# Fitting a nanobody to PrtN, side chain by side chain

How does a binder grip a surface that is greasy in one spot and charged in the next? This site on the pyocin activator protein PrtN mixes tryptophan, leucine and proline with arginines and exposed backbone, spread over helices and loops. A nanobody has to cover the nonpolar parts without stranding polar groups away from water.

Every structure and binding outcome here is computed, and none is measured.

Target sequence: MTTLPATLEQLRRRYDRPCLPLDEVRAEWLPHINSEEHLLKQIRLGRIRLRYTRLHSRKGIPVVYLDDLARWLLSRNPSNTQPAGHLPAFNSNGDTAP

Starting nanobody: EVQLVESGGGLVQPGGSLTLSCAASGSIESIGIMAWYRQAPGKKRELVAGIYRNGLLFYMDSVKGRFTISRDNAKNSVYLQMNSLRAEDTAVYYCAAFVDKDDDYEVYWGQGTLVTVSS

Predicted structure:
Amino acid sequence: MTTLPATLEQLRRRYDRPCLPLDEVRAEWLPHINSEEHLLKQIRLGRIRLRYTRLHSRKGIPVVYLDDLARWLLSRNPSNTQPAGHLPAFNSNGDTAP
Amino acid sequence: EVQLVESGGGLVQPGGSLTLSCAASGSIESIGIMAWYRQAPGKKRELVAGIYRNGLLFYMDSVKGRFTISRDNAKNSVYLQMNSLRAEDTAVYYCAAFVDKDDDYEVYWGQGTLVTVSS
Repeated sequence: MTTLPATLEQLRRRYDRPCLPLDEVRAEWLPHINSEEHLLKQIRLGRIRLRYTRLHSRKGIPVVYLDDLARWLLSRNPSNTQPAGHLPAFNSNGDTAP
Repeated sequence: EVQLVESGGGLVQPGGSLTLSCAASGSIESIGIMAWYRQAPGKKRELVAGIYRNGLLFYMDSVKGRFTISRDNAKNSVYLQMNSLRAEDTAVYYCAAFVDKDDDYEVYWGQGTLVTVSS
């Protein structure tokens, strides 16, 4: 079972920092979103439920703390959610007898 | 659209090893997770292992230490190395691609590859 502590431990090994700039998270995890501004728009609209924090002030750079990144990754992990879409149908064609 | 081609299934003895492969093609840049599922006769499908686009891994508990998932980005392929195979591992194994779509995934499936563990 995929858990929050296991996910966070992998992230801590990968990133030797408590948080990442939001644009770095976008580039590594959501590269189909072309800019930080577009990612912020998707978050504001509730389409992407990734929590971020602005450093120092309301005008500071947006960052994602690793525990928030881990929670977001886990919330979308198929081991902890039902997969979207239809289940695959059984197909016996691959079982052709010799 | 994403197409998945699985290979590597077969008949193997208990304790043996087998490597499954899944090659992805099409609109692959939006794939956030590649995973292996399996379905035994009369059972619901279950997640076996998965890998995030940036390399983070996850496994079901019963396969940890026996199965290893890996990715070859140059070939857009994911592999499942299965060691110490048991009769309970007998199933059709399916490759799945989870394509990012807003706050959810669109899931694409391969056609499956049969693994039979029998003496």

Residues are numbered sequentially along each chain, not by an antibody scheme, and CDR1 to CDR3 are the nanobody's binding loops. Each round is compared with the reference, the best design so far.

## Round 1: L56F

Problem: Does L56F strengthen or weaken the complex?

Solution: It is predicted to do neither. In CDR2, Leu56 rests against target Gln10, Leu11 and Trp29. Phenylalanine also reaches target Met1 and Arg14, but the pose shifts and binder Tyr52 loses its hydrogen bonds, perhaps cancelling the gain. The start remains the reference.

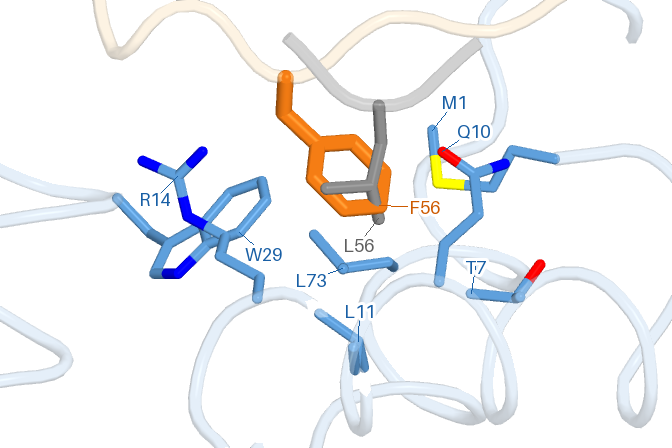
L56F, with the old side chain gray, the new one orange, and target residues including Gln10, Leu11 and Trp29 blue. Throughout, dashed lines are the polar contacts of just the one model drawn; the discussion ignores those that don't recur across predictions.

## Round 2: L56F and D102Y

Problem: What is the expected outcome of L56F with D102Y?

Solution: Probably improved binding. Phe56 keeps leucine's partners. In CDR3, Asp102 touches only target Arg47, whereas tyrosine spreads across target Ile33, Gln42, Arg47 and Ile48 in a shifted pose. Since L56F alone is neutral, the gain points to Tyr102, whose ring likely suits the isoleucines better than a carboxylate does. Both substitutions carry forward.

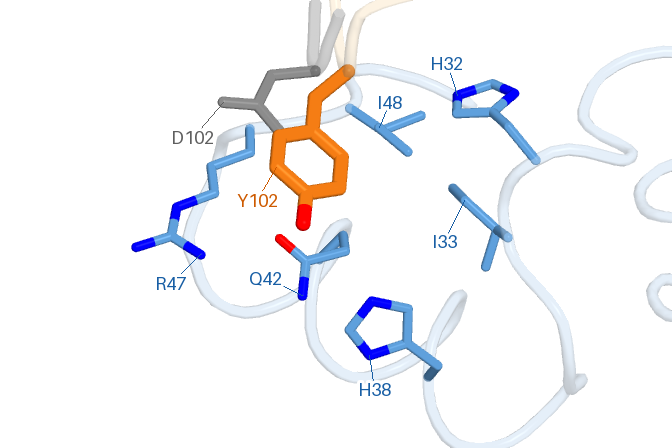
D102Y beside target Ile33, Gln42, Arg47 and Ile48.

## Round 3: N54P

Problem: Would N54P help or hurt the interaction?

Solution: Hurt, by prediction. Asn54 in CDR2 lies against target Arg14 and Trp29, hydrogen bonding to that arginine and to the target's Glu28 backbone. Proline merely grazes Arg14. Its rigid ring may pull the loop out of position, and a new salt bridge from binder Arg53 to target Glu28 does not rescue it.

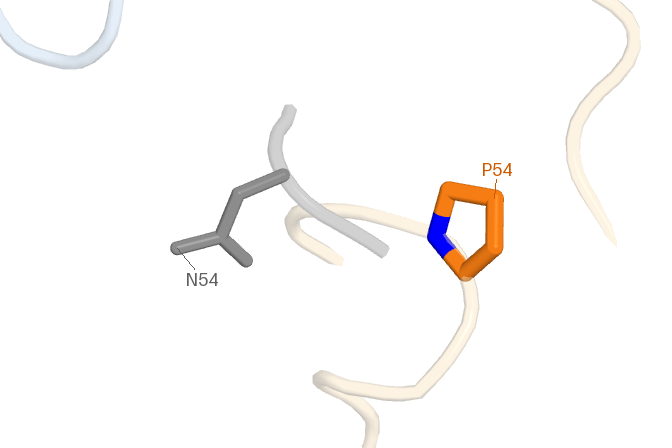
N54P, with the old binder laid onto the new pose.

## Round 4: Y105W

Problem: Is Y105W worth pursuing for binding?

Solution: Yes, it is predicted to bind better. Tyr105 in CDR3 leans on target Arg76. Tryptophan keeps that contact and adds a hydrogen bond to the arginine's backbone. An indole offers both a broad face and an NH donor, which plausibly explains the gain. Trp105 joins the reference.

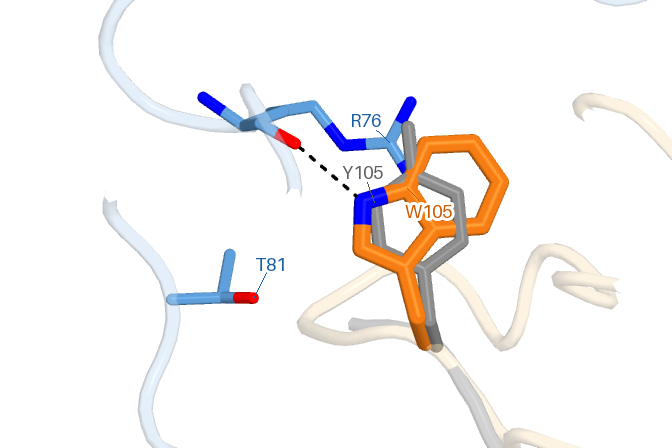
Y105W with target Arg76 and Thr81.

## Round 5: N54I

Problem: Does N54I strengthen or weaken the complex?

Solution: Neither, as modelled. Isoleucine gives up the hydrogen bonds of binder Asn54 but nestles against target Arg14 and Trp29, while the shifted pose gains hydrogen bonds elsewhere in CDR2. Asparagine's bonds thus look replaceable, suggesting that proline's problem is shape or lost packing. Asn54 stays.

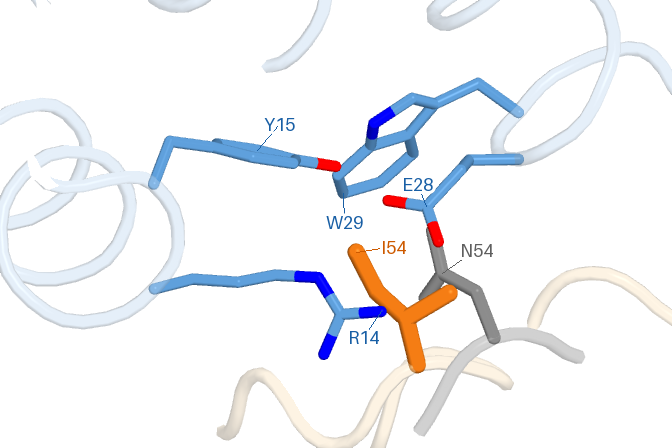
N54I among target Arg14, Tyr15, Glu28 and Trp29.

## Round 6: Y52V

Problem: What should we expect from Y52V?

Solution: Probably much weaker binding. Tyr52 in CDR2 spans the target's helical residues Trp29 and Leu73. Valine reaches only Trp29, and the pose moves. A short, branched side chain apparently cannot replace the long phenol.

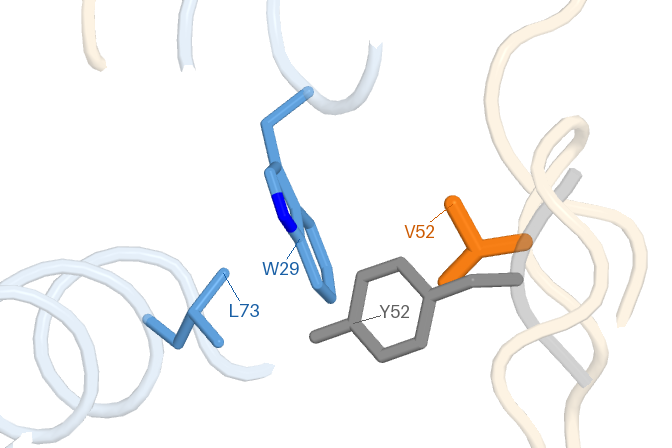
Y52V facing target Trp29 and Leu73.

## Round 7: Y52F

Problem: Would Y52F help or hurt?

Solution: It is predicted to hurt badly. Phenylalanine still meets target Trp29 and Leu73 and adds Met1, so the contacts do not explain the drop. The missing hydroxyl is the natural suspect: it bonds to target Asn77 in some other models, though not in the current reference.

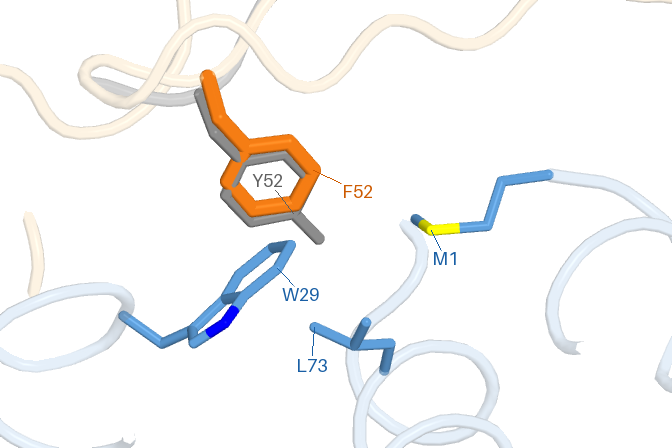
Y52F with target Met1, Trp29 and Leu73.

## Round 8: F56M

Problem: Is the F56M variant worth pursuing?

Solution: Yes, its computed binding improves. In the current reference, binder Phe56 touches target Met1, Gln10, Leu11, Arg14 and Trp29. Methionine keeps only Gln10, Leu11 and Trp29, but hydrogen bonds return from binder Tyr52 to target Asn77 and from the binder's Leu57 backbone to target Gln10. A flexible chain may let its neighbours settle better. Met56 carries forward.

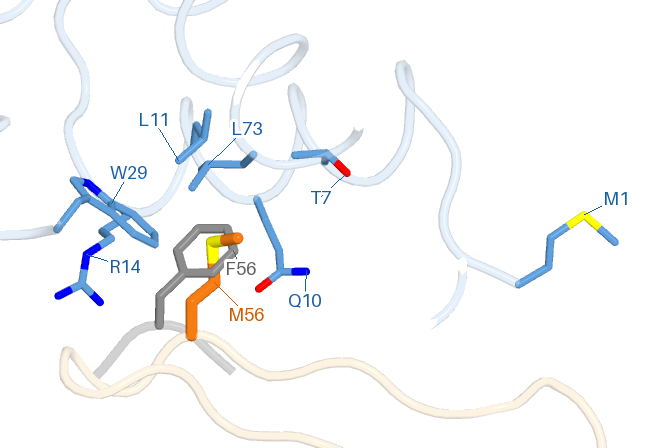
F56M among target residues including Gln10, Leu11, Arg14 and Trp29.

## Round 9: M56S and Y102Q

Problem: Do M56S and Y102Q together strengthen or weaken the complex?

Solution: They greatly weaken it in the prediction. The variant cannot be placed reliably, so its contacts are unknown. Smaller polar side chains probably cover less of target Leu11 and Trp29 on one side, and of target Ile33 and Ile48 on the other, but the two effects cannot be separated.

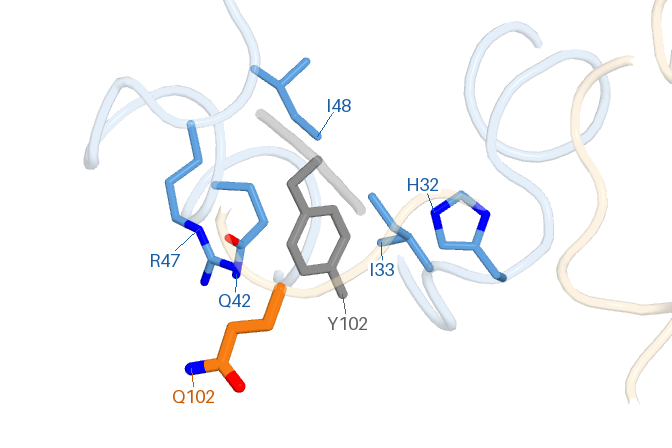
Y102Q laid onto the earlier design's pose, near target Ile33, Gln42, Arg47 and Ile48.

## Round 10: M56L and Y102G

Problem: What is the expected outcome of M56L with Y102G?

Solution: Probably sharply diminished binding. Leucine holds target Gln10 and Trp29 but loses Leu11. Glycine, lacking a side chain, all but vacates tyrosine's patch, and the binder's Asp104 backbone loses its bond to target Arg76. Earlier designs tolerate Leu56, so glycine is the likelier cause, although this round does not isolate it.

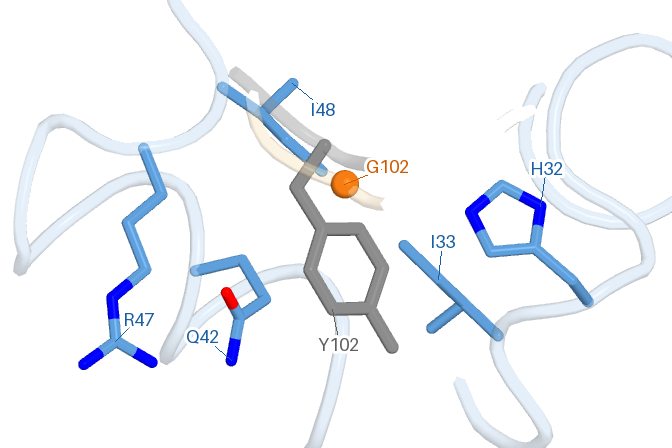
Y102G near target His32, Ile33, Gln42, Arg47 and Ile48.

## Round 11: F58L

Problem: Would F58L help or hurt the interaction?

Solution: Hurt, according to the model. Phe58 in CDR2 covers the target's loop residues Asn77 and Pro78. Leucine retains only Pro78, and the bond from binder Tyr52 to target Asn77 disappears. The flat ring may support that neighbouring bond as well as covering the loop.

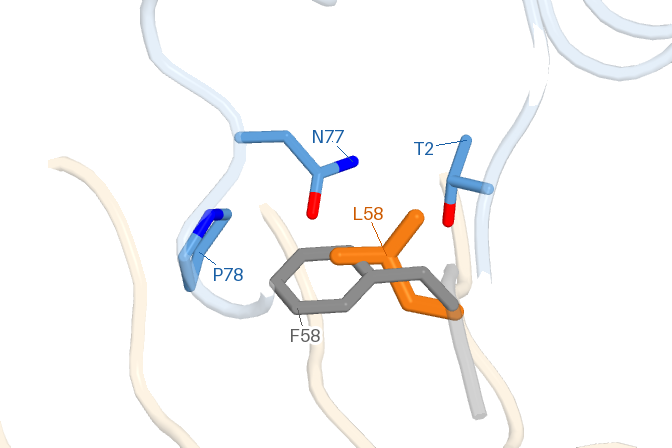
F58L beside target Thr2, Asn77 and Pro78.

## Round 12: Y52L

Problem: Is Y52L worth pursuing for binding?

Solution: No, it is predicted to bind far worse. Binder Tyr52 now touches target Trp29 and bonds to target Asn77, while the leucine variant yields no trustworthy pose. Taken with valine and phenylalanine, this suggests that hydrophobicity alone is not enough here.

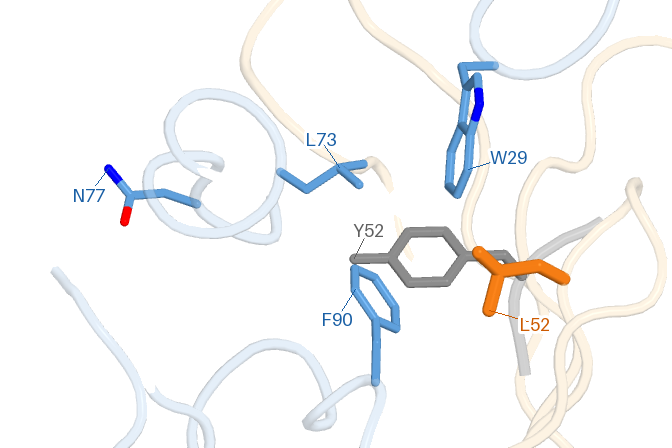
Y52L with target Trp29, Leu73, Asn77 and Phe90.

## Round 13: R53M

Problem: Does R53M strengthen or weaken the complex?

Solution: Neither, by prediction. Arg53 in CDR2 only brushes target Pro31, and methionine finds no lasting partner. Removing such a peripheral charge seems to cost little, and the reference stands.

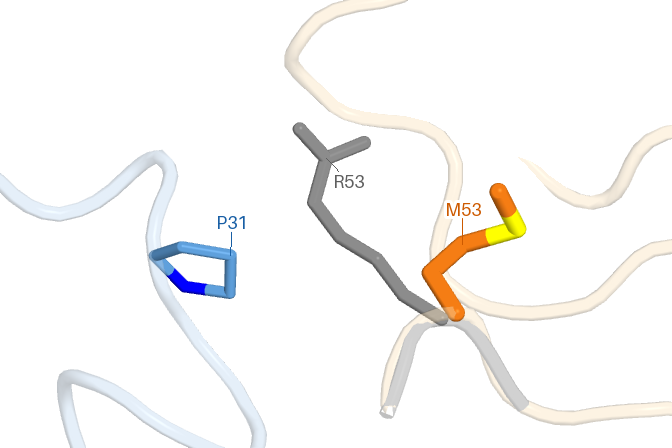
R53M near target Pro31.

## Round 14: I33L

Problem: What should we expect from I33L in the binder's CDR1?

Solution: Probably diminished binding. Both isomers touch target Pro78, but with leucine, binder Tyr52 and Phe58 let go of target Asn77, and binder Tyr102 leaves the target's own Ile33. Despite some new contacts elsewhere, moving the branch point may unsettle the surrounding fit.

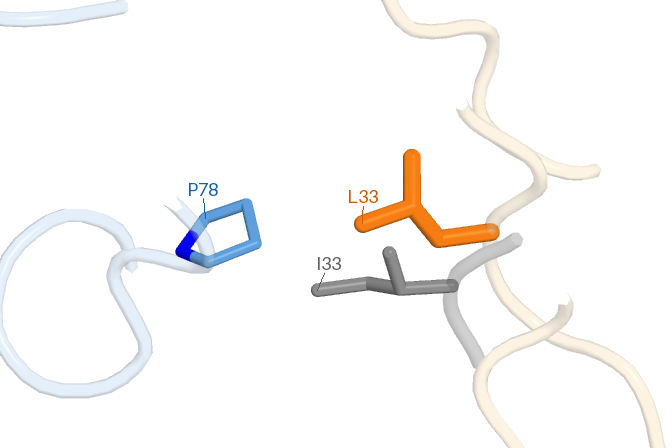
I33L against target Pro78.

## Round 15: D103Y and V107I

Problem: Would D103Y plus V107I help or hurt?

Solution: They hurt predicted binding severely. In CDR3, tyrosine touches target Arg47 as Asp103 does, while isoleucine loses valine's faint contact with target Pro83 and Ala84. Binder Asp104 and Trp109 also release target Arg76 and Pro88, respectively. Losing a negative charge beside an arginine may matter, but neither substitution is tested alone.

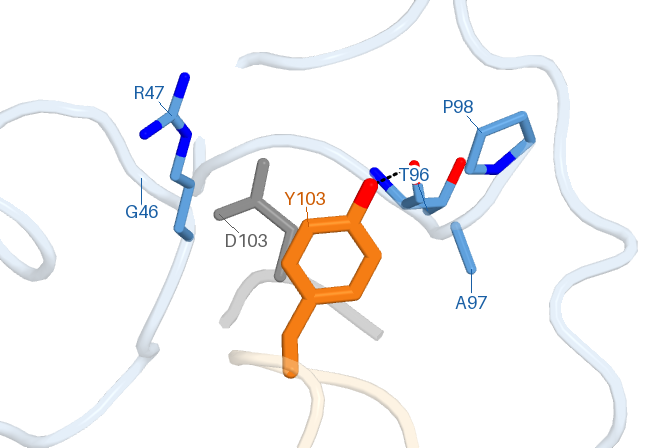
D103Y with target residues including Gly46 and Arg47.

## Round 16: D100S

Problem: Is the D100S variant worth pursuing?

Solution: Not for binding, which is predicted to stay about the same. Asp100 in CDR3 touches target His32 and forms a salt bridge with target Arg76. Serine hydrogen bonds to Arg76 and, through its backbone, to His32, apparently a fair trade. Asp100 stays.

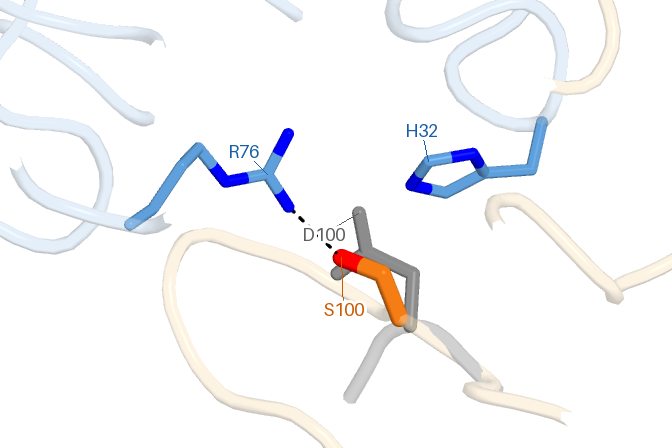
D100S near target His32 and Arg76, with the old binder laid onto the new pose.

## Round 17: L57P

Problem: Does L57P strengthen or weaken the complex?

Solution: It strengthens the modelled complex. Either residue at this CDR2 position bonds to target Gln10 through its backbone. With proline, binder Ser30 also meets target His32 and binder Met60 meets target Ser79, though binder Val92 leaves target Phe90. Proline may stiffen the backbone in a useful shape, which the contacts alone cannot show. Pro57 is kept.

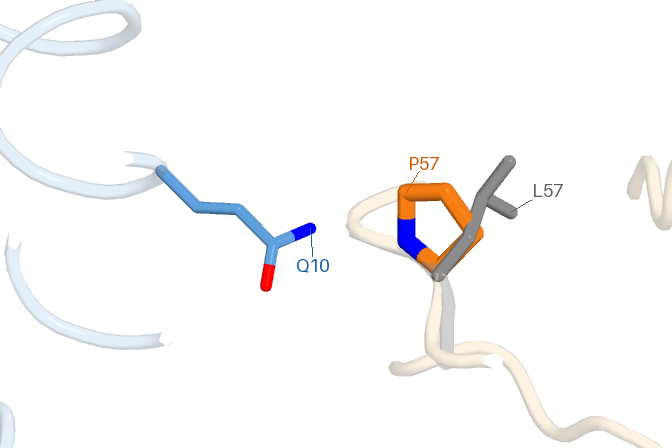
L57P beside target Gln10.

## The design with L56M, L57P, D102Y and Y105W

The round 17 variant is the best of the series, with a confidently modelled interface and far better predicted binding than the start.

Final sequence: EVQLVESGGGLVQPGGSLTLSCAASGSIESIGIMAWYRQAPGKKRELVAGIYRNGMPFYMDSVKGRFTISRDNAKNSVYLQMNSLRAEDTAVYYCAAFVDKYDDWEVYWGQGTLVTVSS

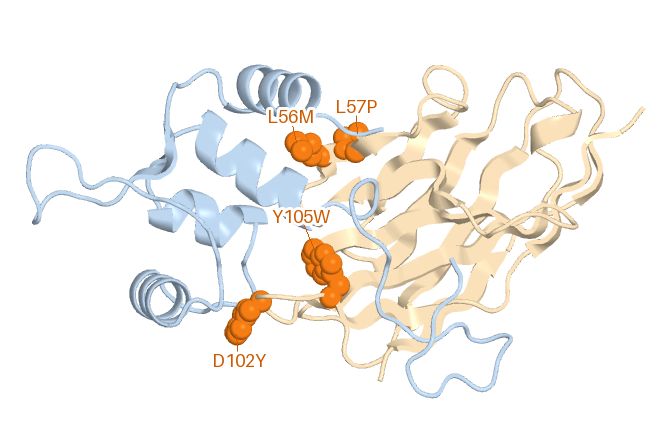
The whole final complex, with the target pale blue, the binder pale orange and side chains that differ from the start as orange spheres.

## What PrtN wants from a binder

In CDR3, the predictions favor large aromatics: tyrosine at 102 across target Ile33, Gln42, Arg47 and Ile48, and tryptophan at 105 against target Arg76. Position 100 can engage that arginine with either aspartate or serine.

In CDR2, they favor tyrosine at 52, hydroxyl included, between target Trp29 and Asn77. They also prefer flexible, nonpolar methionine at 56 against target Leu11 and Trp29, and proline at 57. Phenylalanine at 58 and isoleucine at CDR1 position 33 suit target Pro78. There is some slack at binder positions 53 and 54, which accept methionine and isoleucine respectively.

The predictions argue against replacing binder Tyr52, putting proline at 54, or putting leucine at 33 or 58. They also disfavor D103Y combined with V107I, and paired substitutions that give up both Met56 and the ring at 102.